The target was a ribosomal protein eL8/eL30/eS12/Gadd45 domain-containing protein from Lactobacillaceae.

Target sequence: MKAQQQILQLLGIARRADKIVSGEAQVIRQLPQRKLKLVFLATDATPTAAKKINDKCQFYQVIVDQSFKRNELSQAIGMARSVVALTDEGFTRKILSLLKNNQENRSTRENGE

Starting minibinder sequence: SDEELFEEARREARRFQERLEEKYGEKIPEINPYAYNILMAYSLERRGILDAEEFAKRQLKGMSEESRKLYEKALELAKKEVQ

Computed backbone of the complex, before any changes:
Amino acid sequence: MKAQQQILQLLGIARRADKIVSGEAQVIRQLPQRKLKLVFLATDATPTAAKKINDKCQFYQVIVDQSFKRNELSQAIGMARSVVALTDEGFTRKILSLLKNNQENRSTRENGE
Amino acid sequence: SDEELFEEARREARRFQERLEEKYGEKIPEINPYAYNILMAYSLERRGILDAEEFAKRQLKGMSEESRKLYEKALELAKKEVQ
């Protein structure tokens, strides 16, 4: 099916592999440890929570995806969460590649080519 | 390795971030809350990991008007830095 379903399935797998940190407070607490590779922030998070997560992730140099609603993230990992972070580069690369919509993205304008 | 690609992208995005901070005399969250995210997306795109334009479209769809304006400003800032 579509990339969004595959990403959510991968989040569930990553959670079972103990490769996530979830919850706003936990994510903020662990950002300084520099082990978080990608943060998912729910599209329907409160403005206060969203600002805090975006500011902190920017400070600690962690990319943020805001493509999924809270209920989608929560169902994927089996816990009610508006913030989910990956701690593993492999899962992160796979998930980001799914955001790359290869069928519509056949540009030859990548630098160096 | 995946770790090497992400570290390379992070270092590149950090260099762009530092240029912005010099220009504005502020730390990047104070310049724009989305600027690093976009710099990192471009750096990952250069390494074949994602499509920065498609990534931005996905972020923009879920944003309020206020956040969208800030995000679009960050896109302008980041495009200048990565060129």

All structures and binding effects described here were predicted by computation, not measured in the laboratory.

## Candidate 1

As a result of E45Y and E54V, predicted affinity was gained, and this candidate became the incumbent. In the binder's third helix, E54 had only grazed target L99, whereas valine packed against it, plausibly a better nonpolar match. Binder D51 gained a backbone hydrogen bond with that leucine, while binder F55 lost contact with it. Position 45 made no steady contact before or after.

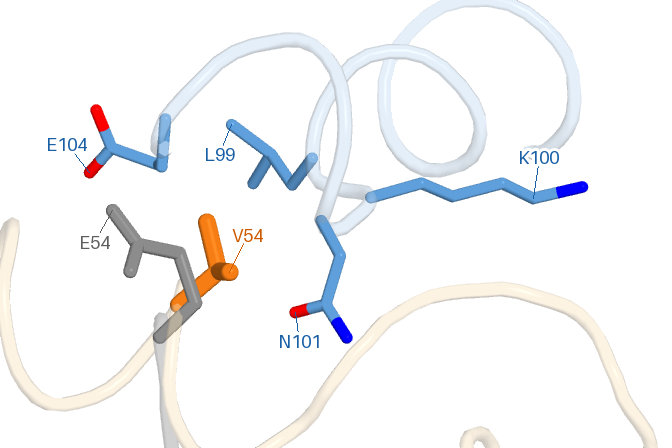
E54V near target L99 and K100, with the old side chain gray, the new one orange and target residues blue. Only one of the repeated predictions is pictured each time, with dashes for its possible hydrogen bonds; the text counts only contacts that most of the models share.

## Candidate 2

With N37D and I49L, modelled affinity was sharply lowered, and no reliable pose emerged. In the binder's second helix, N37 had packed on target V64 and hydrogen-bonded to its backbone, a role that may require the donor group aspartate lacks. Binder loop residue I49 had rested on target R93 and L96.

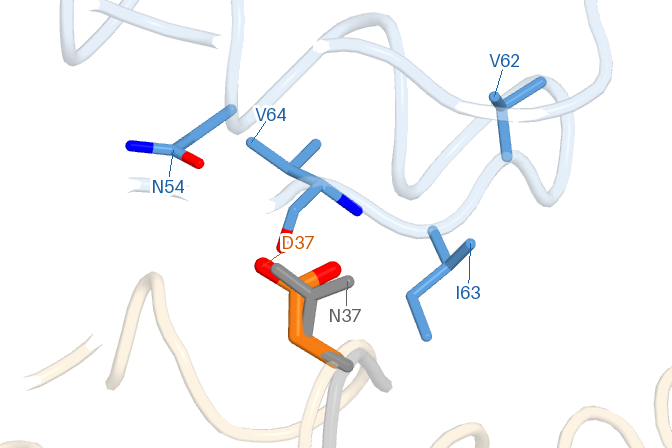
N37D overlaid on the earlier pose, near target I63 and V64.

## Candidate 3

Carrying R10N, N37V and Q59N, the binder was expected to rank far below the incumbent, and its placement was uncertain. The original residues had hydrogen-bonded to the backbones of target Q61, V64 and Q66, respectively, with binder Q59 also bonding to target D65. The asparagines may have been too short, and valine has no polar side-chain group.

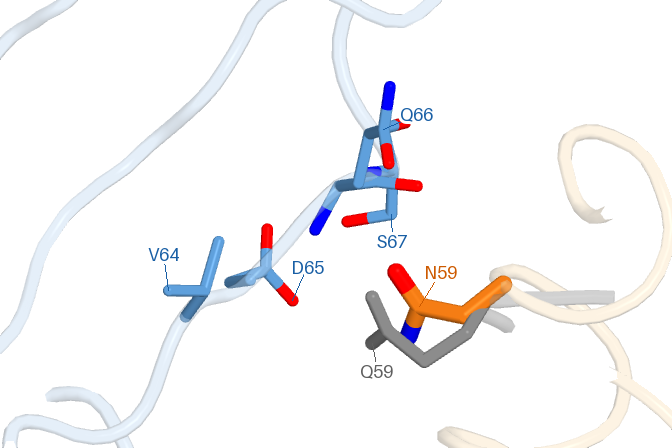
Q59N overlaid on the earlier pose, near target D65 and Q66.

## Candidate 4

The L5N, E21D and N37R variant was predicted to bind much worse. Binder R37 still packed on target V64 but exchanged the backbone hydrogen bond for one to target N54, and the pose shifted, perhaps to accommodate the longer side chain. Binder positions 5 and 21 lost their faint contacts with target R93 and Q58.

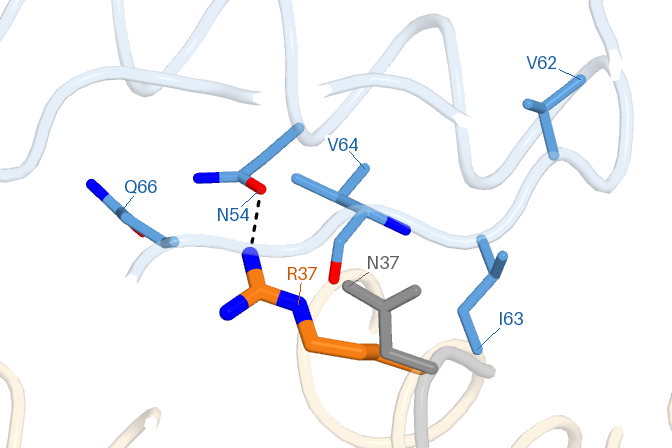
N37R near target N54 and V64.

## Candidate 5

For Y34G and L44F, the computed effect on binding was strongly unfavorable. In the binder's second helix, F44 packed on target I63 and L96, which leucine had only brushed, but binder F6 and I49 both lost target R93. The ring may have displaced its neighbors, or glycine, which gave up a marginal contact with target N54, may have loosened the helix.

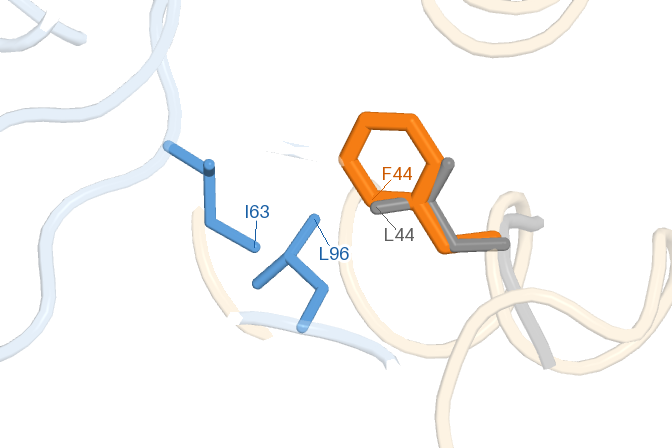
L44F near target I63 and L96.

## Candidate 6

The predicted outcome for N37L and A41P was a large loss, without a dependable pose. Leucine could not reproduce the side-chain hydrogen bond from binder N37 to target V64. Proline, replacing an alanine that lightly touched target I63, may also have distorted the binder's second helix.

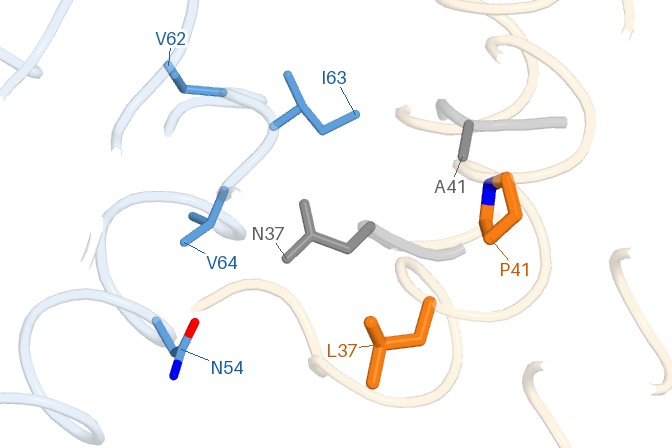
N37L and A41P overlaid on the earlier pose, near target I63 and V64.

## Candidate 7

As a result of Q59Y and G62T, much predicted affinity was lost, and the complex could not be modelled with confidence. Tyrosine probably could not match the hydrogen bonds of binder Q59 to target D65 and Q66. Threonine added a branched side chain where binder G62 had just reached target T43.

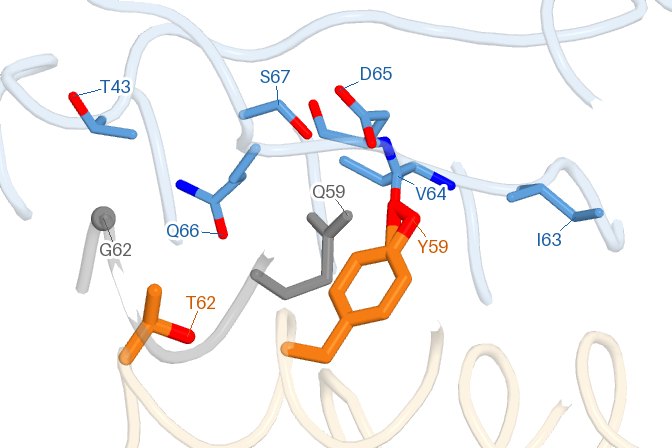
Q59Y and G62T near target T43, D65 and Q66.

## Candidate 8

With P33I, A41R and M63R, modelled affinity fell steeply, leaving no trustworthy pose. Binder P33 had packed on target N54 and D55, while binder M63 had no steady partner. Arginine at position 41 may have been too large and charged beside target I63, although its effect was not isolated.

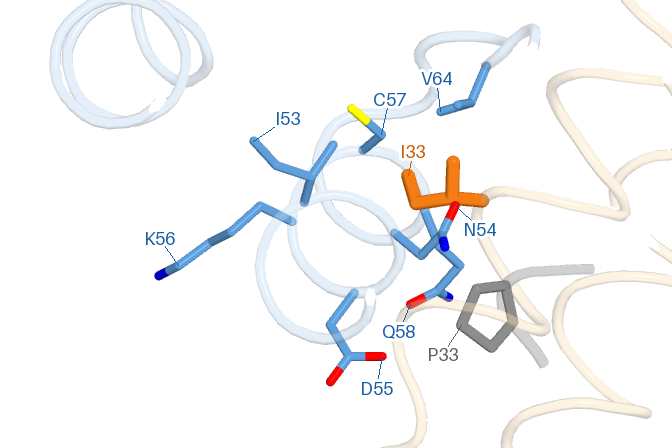
P33I overlaid on the earlier pose, near target N54 and D55.

## Candidate 9

Bearing Y36N and D51P, the binder was expected to rank well below the incumbent. Binder N36 still touched target Q58 and hydrogen-bonded to target Q61, but lost the tyrosine's packing on Q61 and its bond to that residue's backbone. In the binder's loop, P51 packed on target L99 and K100 but lost the backbone hydrogen bond to L99, consistent with proline's missing amide hydrogen.

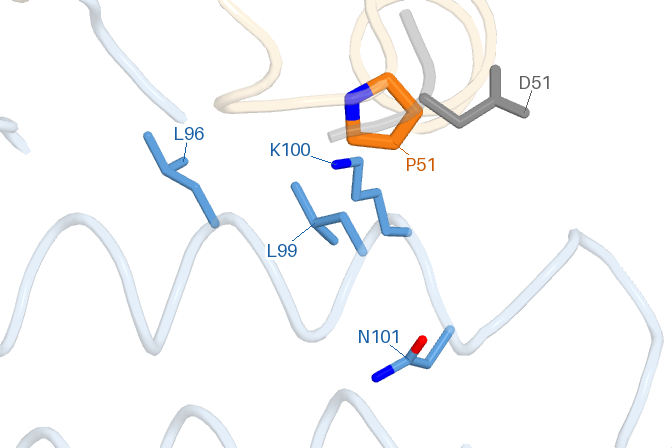
D51P near target L99 and K100.

## Candidate 10

The R10W and A41R variant was predicted to bind far worse and could not be placed reliably. In the binder's first helix, R10 had packed on target Q61 and bonded to its backbone, which a rigid indole might not manage. Arginine again replaced the small binder residue beside target I63.

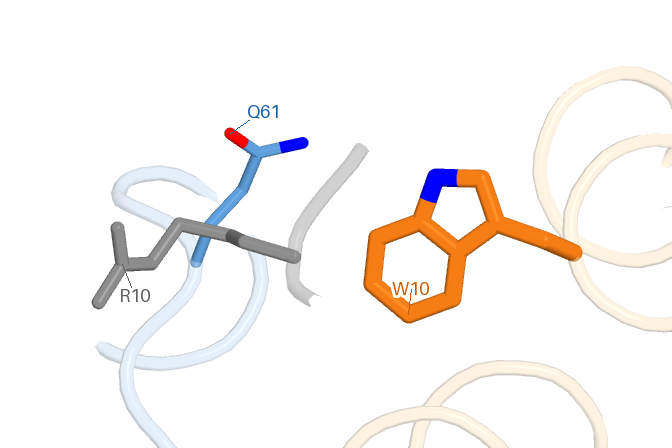
R10W overlaid on the earlier pose, near target Q61.

## Candidate 11

For F6M and L50V, the computed verdict was strongly unfavorable, and the binding geometry was unresolved. Binder F6 had spread across target E89, T92, R93 and L96, and binder L50 had also packed on L96. Flexible methionine and shorter valine probably covered this helical face less well.

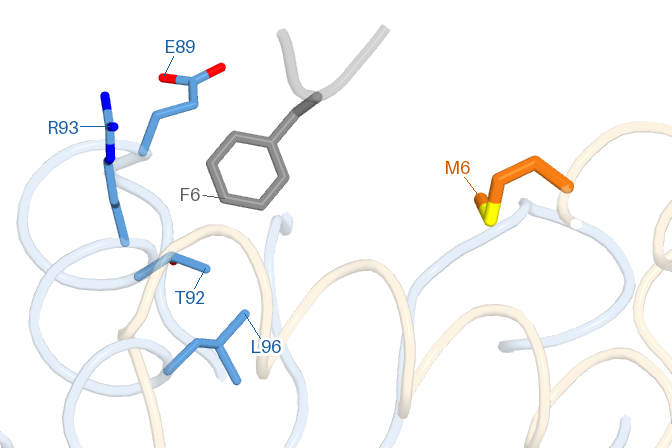
F6M overlaid on the earlier pose, near target E89, T92, R93 and L96.

## Candidate 12

The predicted outcome for D51F and Q59F was a heavy loss, with no convincing pose. Binder D51 had lain against target K100, where a ring would remove any charge attraction. Phenylalanine at binder position 59 could not hydrogen-bond to target D65 or Q66.

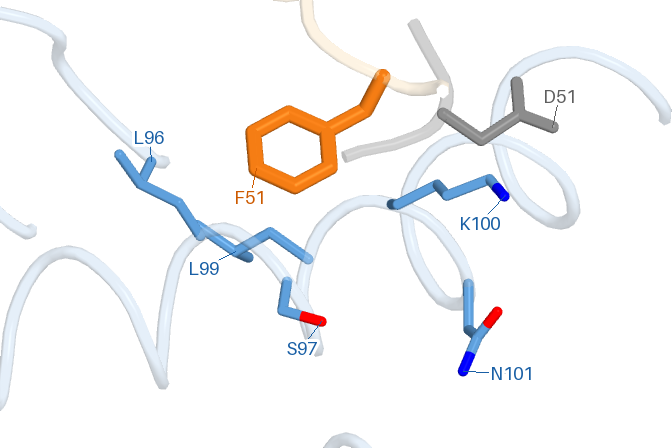
D51F near target L99 and K100.

## Candidate 13

As a result of N32K and Y36W, predicted affinity rose, and both mutations were carried forward. In the binder's second helix, K32 packed on target Q58, which asparagine had only skimmed. Binder W36 retained packing on target Q58 and Q61, added target V62, and hydrogen-bonded to the backbone of V62 instead of Q61. Both larger side chains appeared to cover this region more fully.

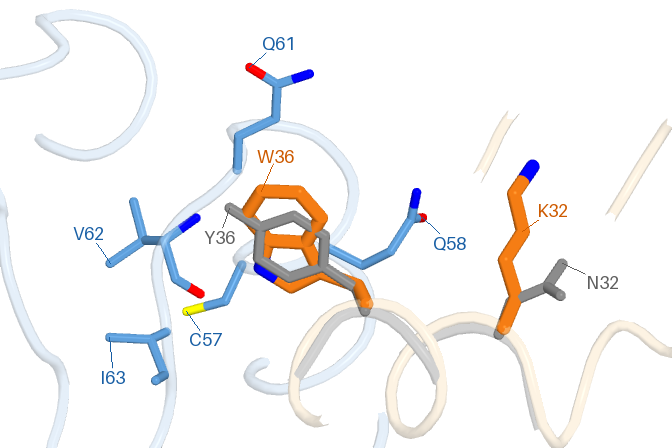
Y36W and N32K near target Q58, Q61 and V62.

## Candidate 14

With G62N and M63L, modelled affinity was neither appreciably raised nor lowered, and the incumbent stood. Neither binder position had made steady contact, but N62 now packed on target T43 and S67, and L63 on target Q66. The loss of packing between binder W36 and target V62 may have offset these additions.

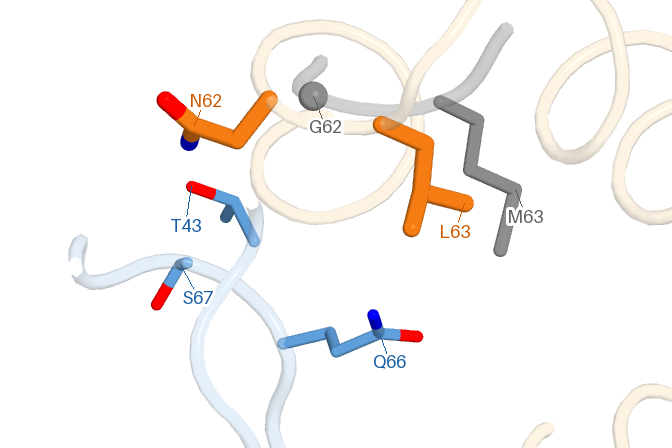
G62N and M63L near target T43, Q66 and S67.

## Candidate 15

With Q17F, G62N and L75Y, the binder was expected to rank above the incumbent, which it replaced. In the binder's first helix, F17 packed on target Q58, where glutamine had made only slight contact. Binder N62 met target T43, and position 75 remained without a steady partner. Packing on target D55 and V62 was lost. Since G62N had brought no gain alongside M63L, F17 was a plausible but unproven contributor.

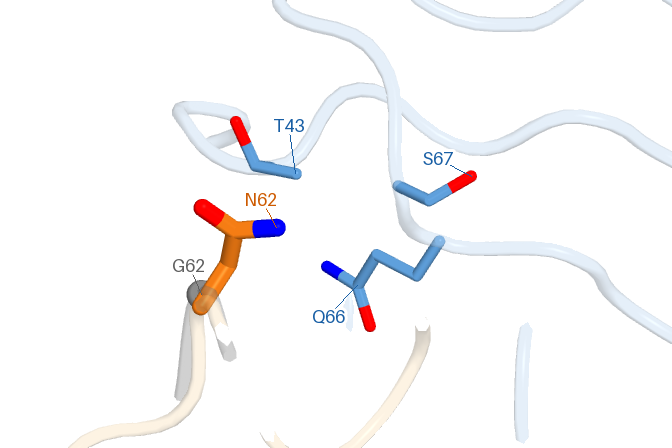
G62N near target T43 and S67.

## Candidate 16

The L5F, F17M and L50Y variant was predicted to bind much worse. Binder F5 packed on target R93, while binder Y50 extended from target L96 to I63 and L99 and hydrogen-bonded to D65. However, binder M17 lost target Q58, and binder I49 and D51 lost their backbone hydrogen bonds with target S97 and L99. The tyrosine may have pushed its loop out of register.

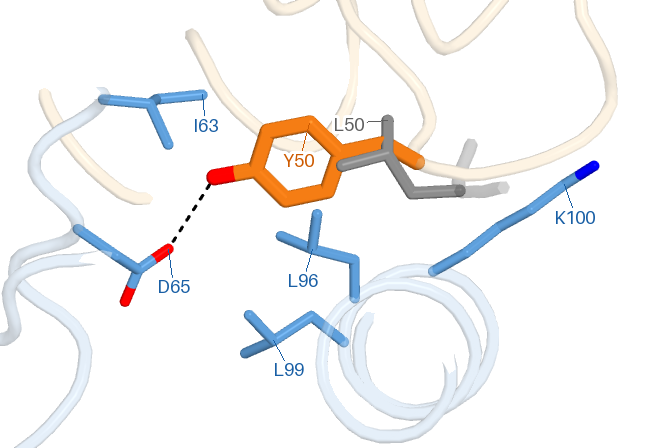
L50Y near target I63, D65, L96 and L99.

## Candidate 17

For L44V and L50Y, the computed effect was again strongly unfavorable, this time without a credible pose. Binder L44 had lightly touched target I63 and L96, and binder L50 had packed on L96. Valine may have left a gap, and tyrosine may have fitted the loop poorly.

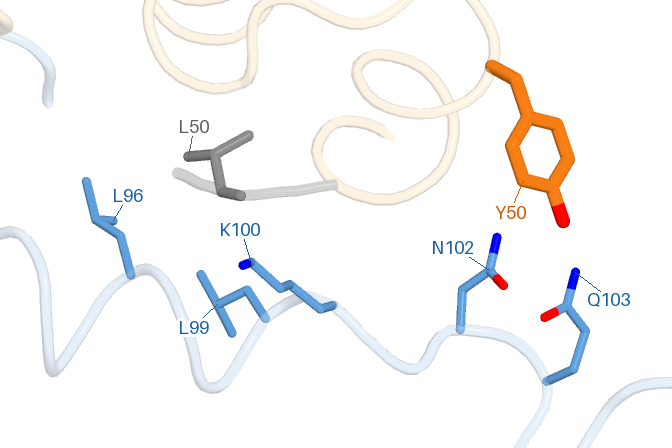
L50Y overlaid on the earlier pose, near target L96 and L99.

## Candidate 18

The predicted outcome for F55N and R58E was a large loss. In the binder's third helix, F55 had packed on target I63 and D65, while R58 had hydrogen-bonded to target Q4 and S67 and packed on S67 and L99. Their shorter replacements made only glancing contacts, probably lacking both the ring's nonpolar surface and arginine's reach and donors.

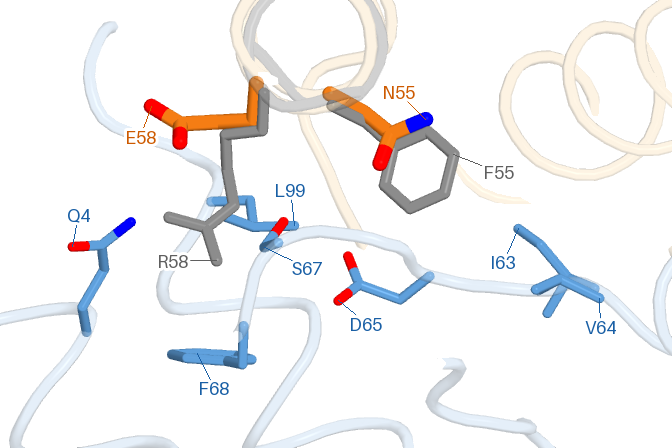
R58E and F55N near target Q4, I63, D65, S67 and L99.

## The resulting design

Candidate 15 was the best overall, carrying Q17F, N32K, Y36W, E45Y, E54V, G62N and L75Y. It was predicted to bind far better than the starting design, with a confidently modelled interface.

Final sequence: SDEELFEEARREARRFFERLEEKYGEKIPEIKPYAWNILMAYSLYRRGILDAEVFAKRQLKNMSEESRKLYEKAYELAKKEVQ

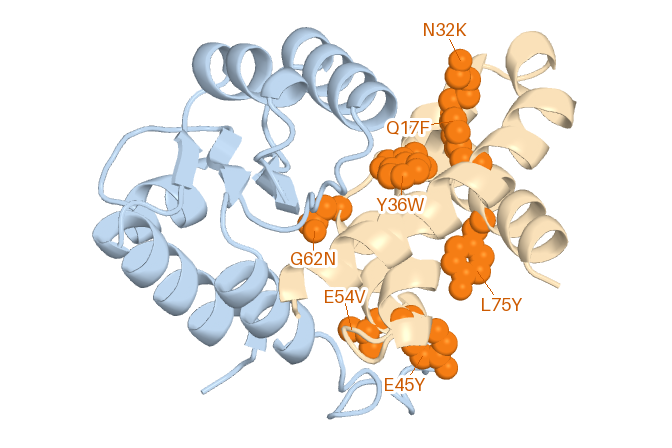
The final complex, with the target pale blue, the binder pale orange and side chains that differ from the start as orange spheres.

Because mutations were always combined, preferences at individual positions remained inferences. The predictions favored nonpolar coverage of target I63, L96 and L99, supplied by binder F6, M40, I49, L50, V54 and F55, with binder D2 forming a salt bridge to target R93. Around target Q58 and Q61, they favored large side chains: aromatic F17 and W36, and long R10 and K32.

Polar contacts appeared to need a precise fit. The predictions favored binder N37 for the backbone of target V64, binder Q59 for target D65 and Q66, and binder R58 for target Q4 and S67, together with backbone bonds from the binder's 48–51 loop to target S97, L99 and K100. They disfavored every candidate that replaced N37 or Q59, placed proline or arginine at position 41, or resized L44 or L50. Added contacts were best avoided where they came at the expense of the loop's backbone hydrogen bonds.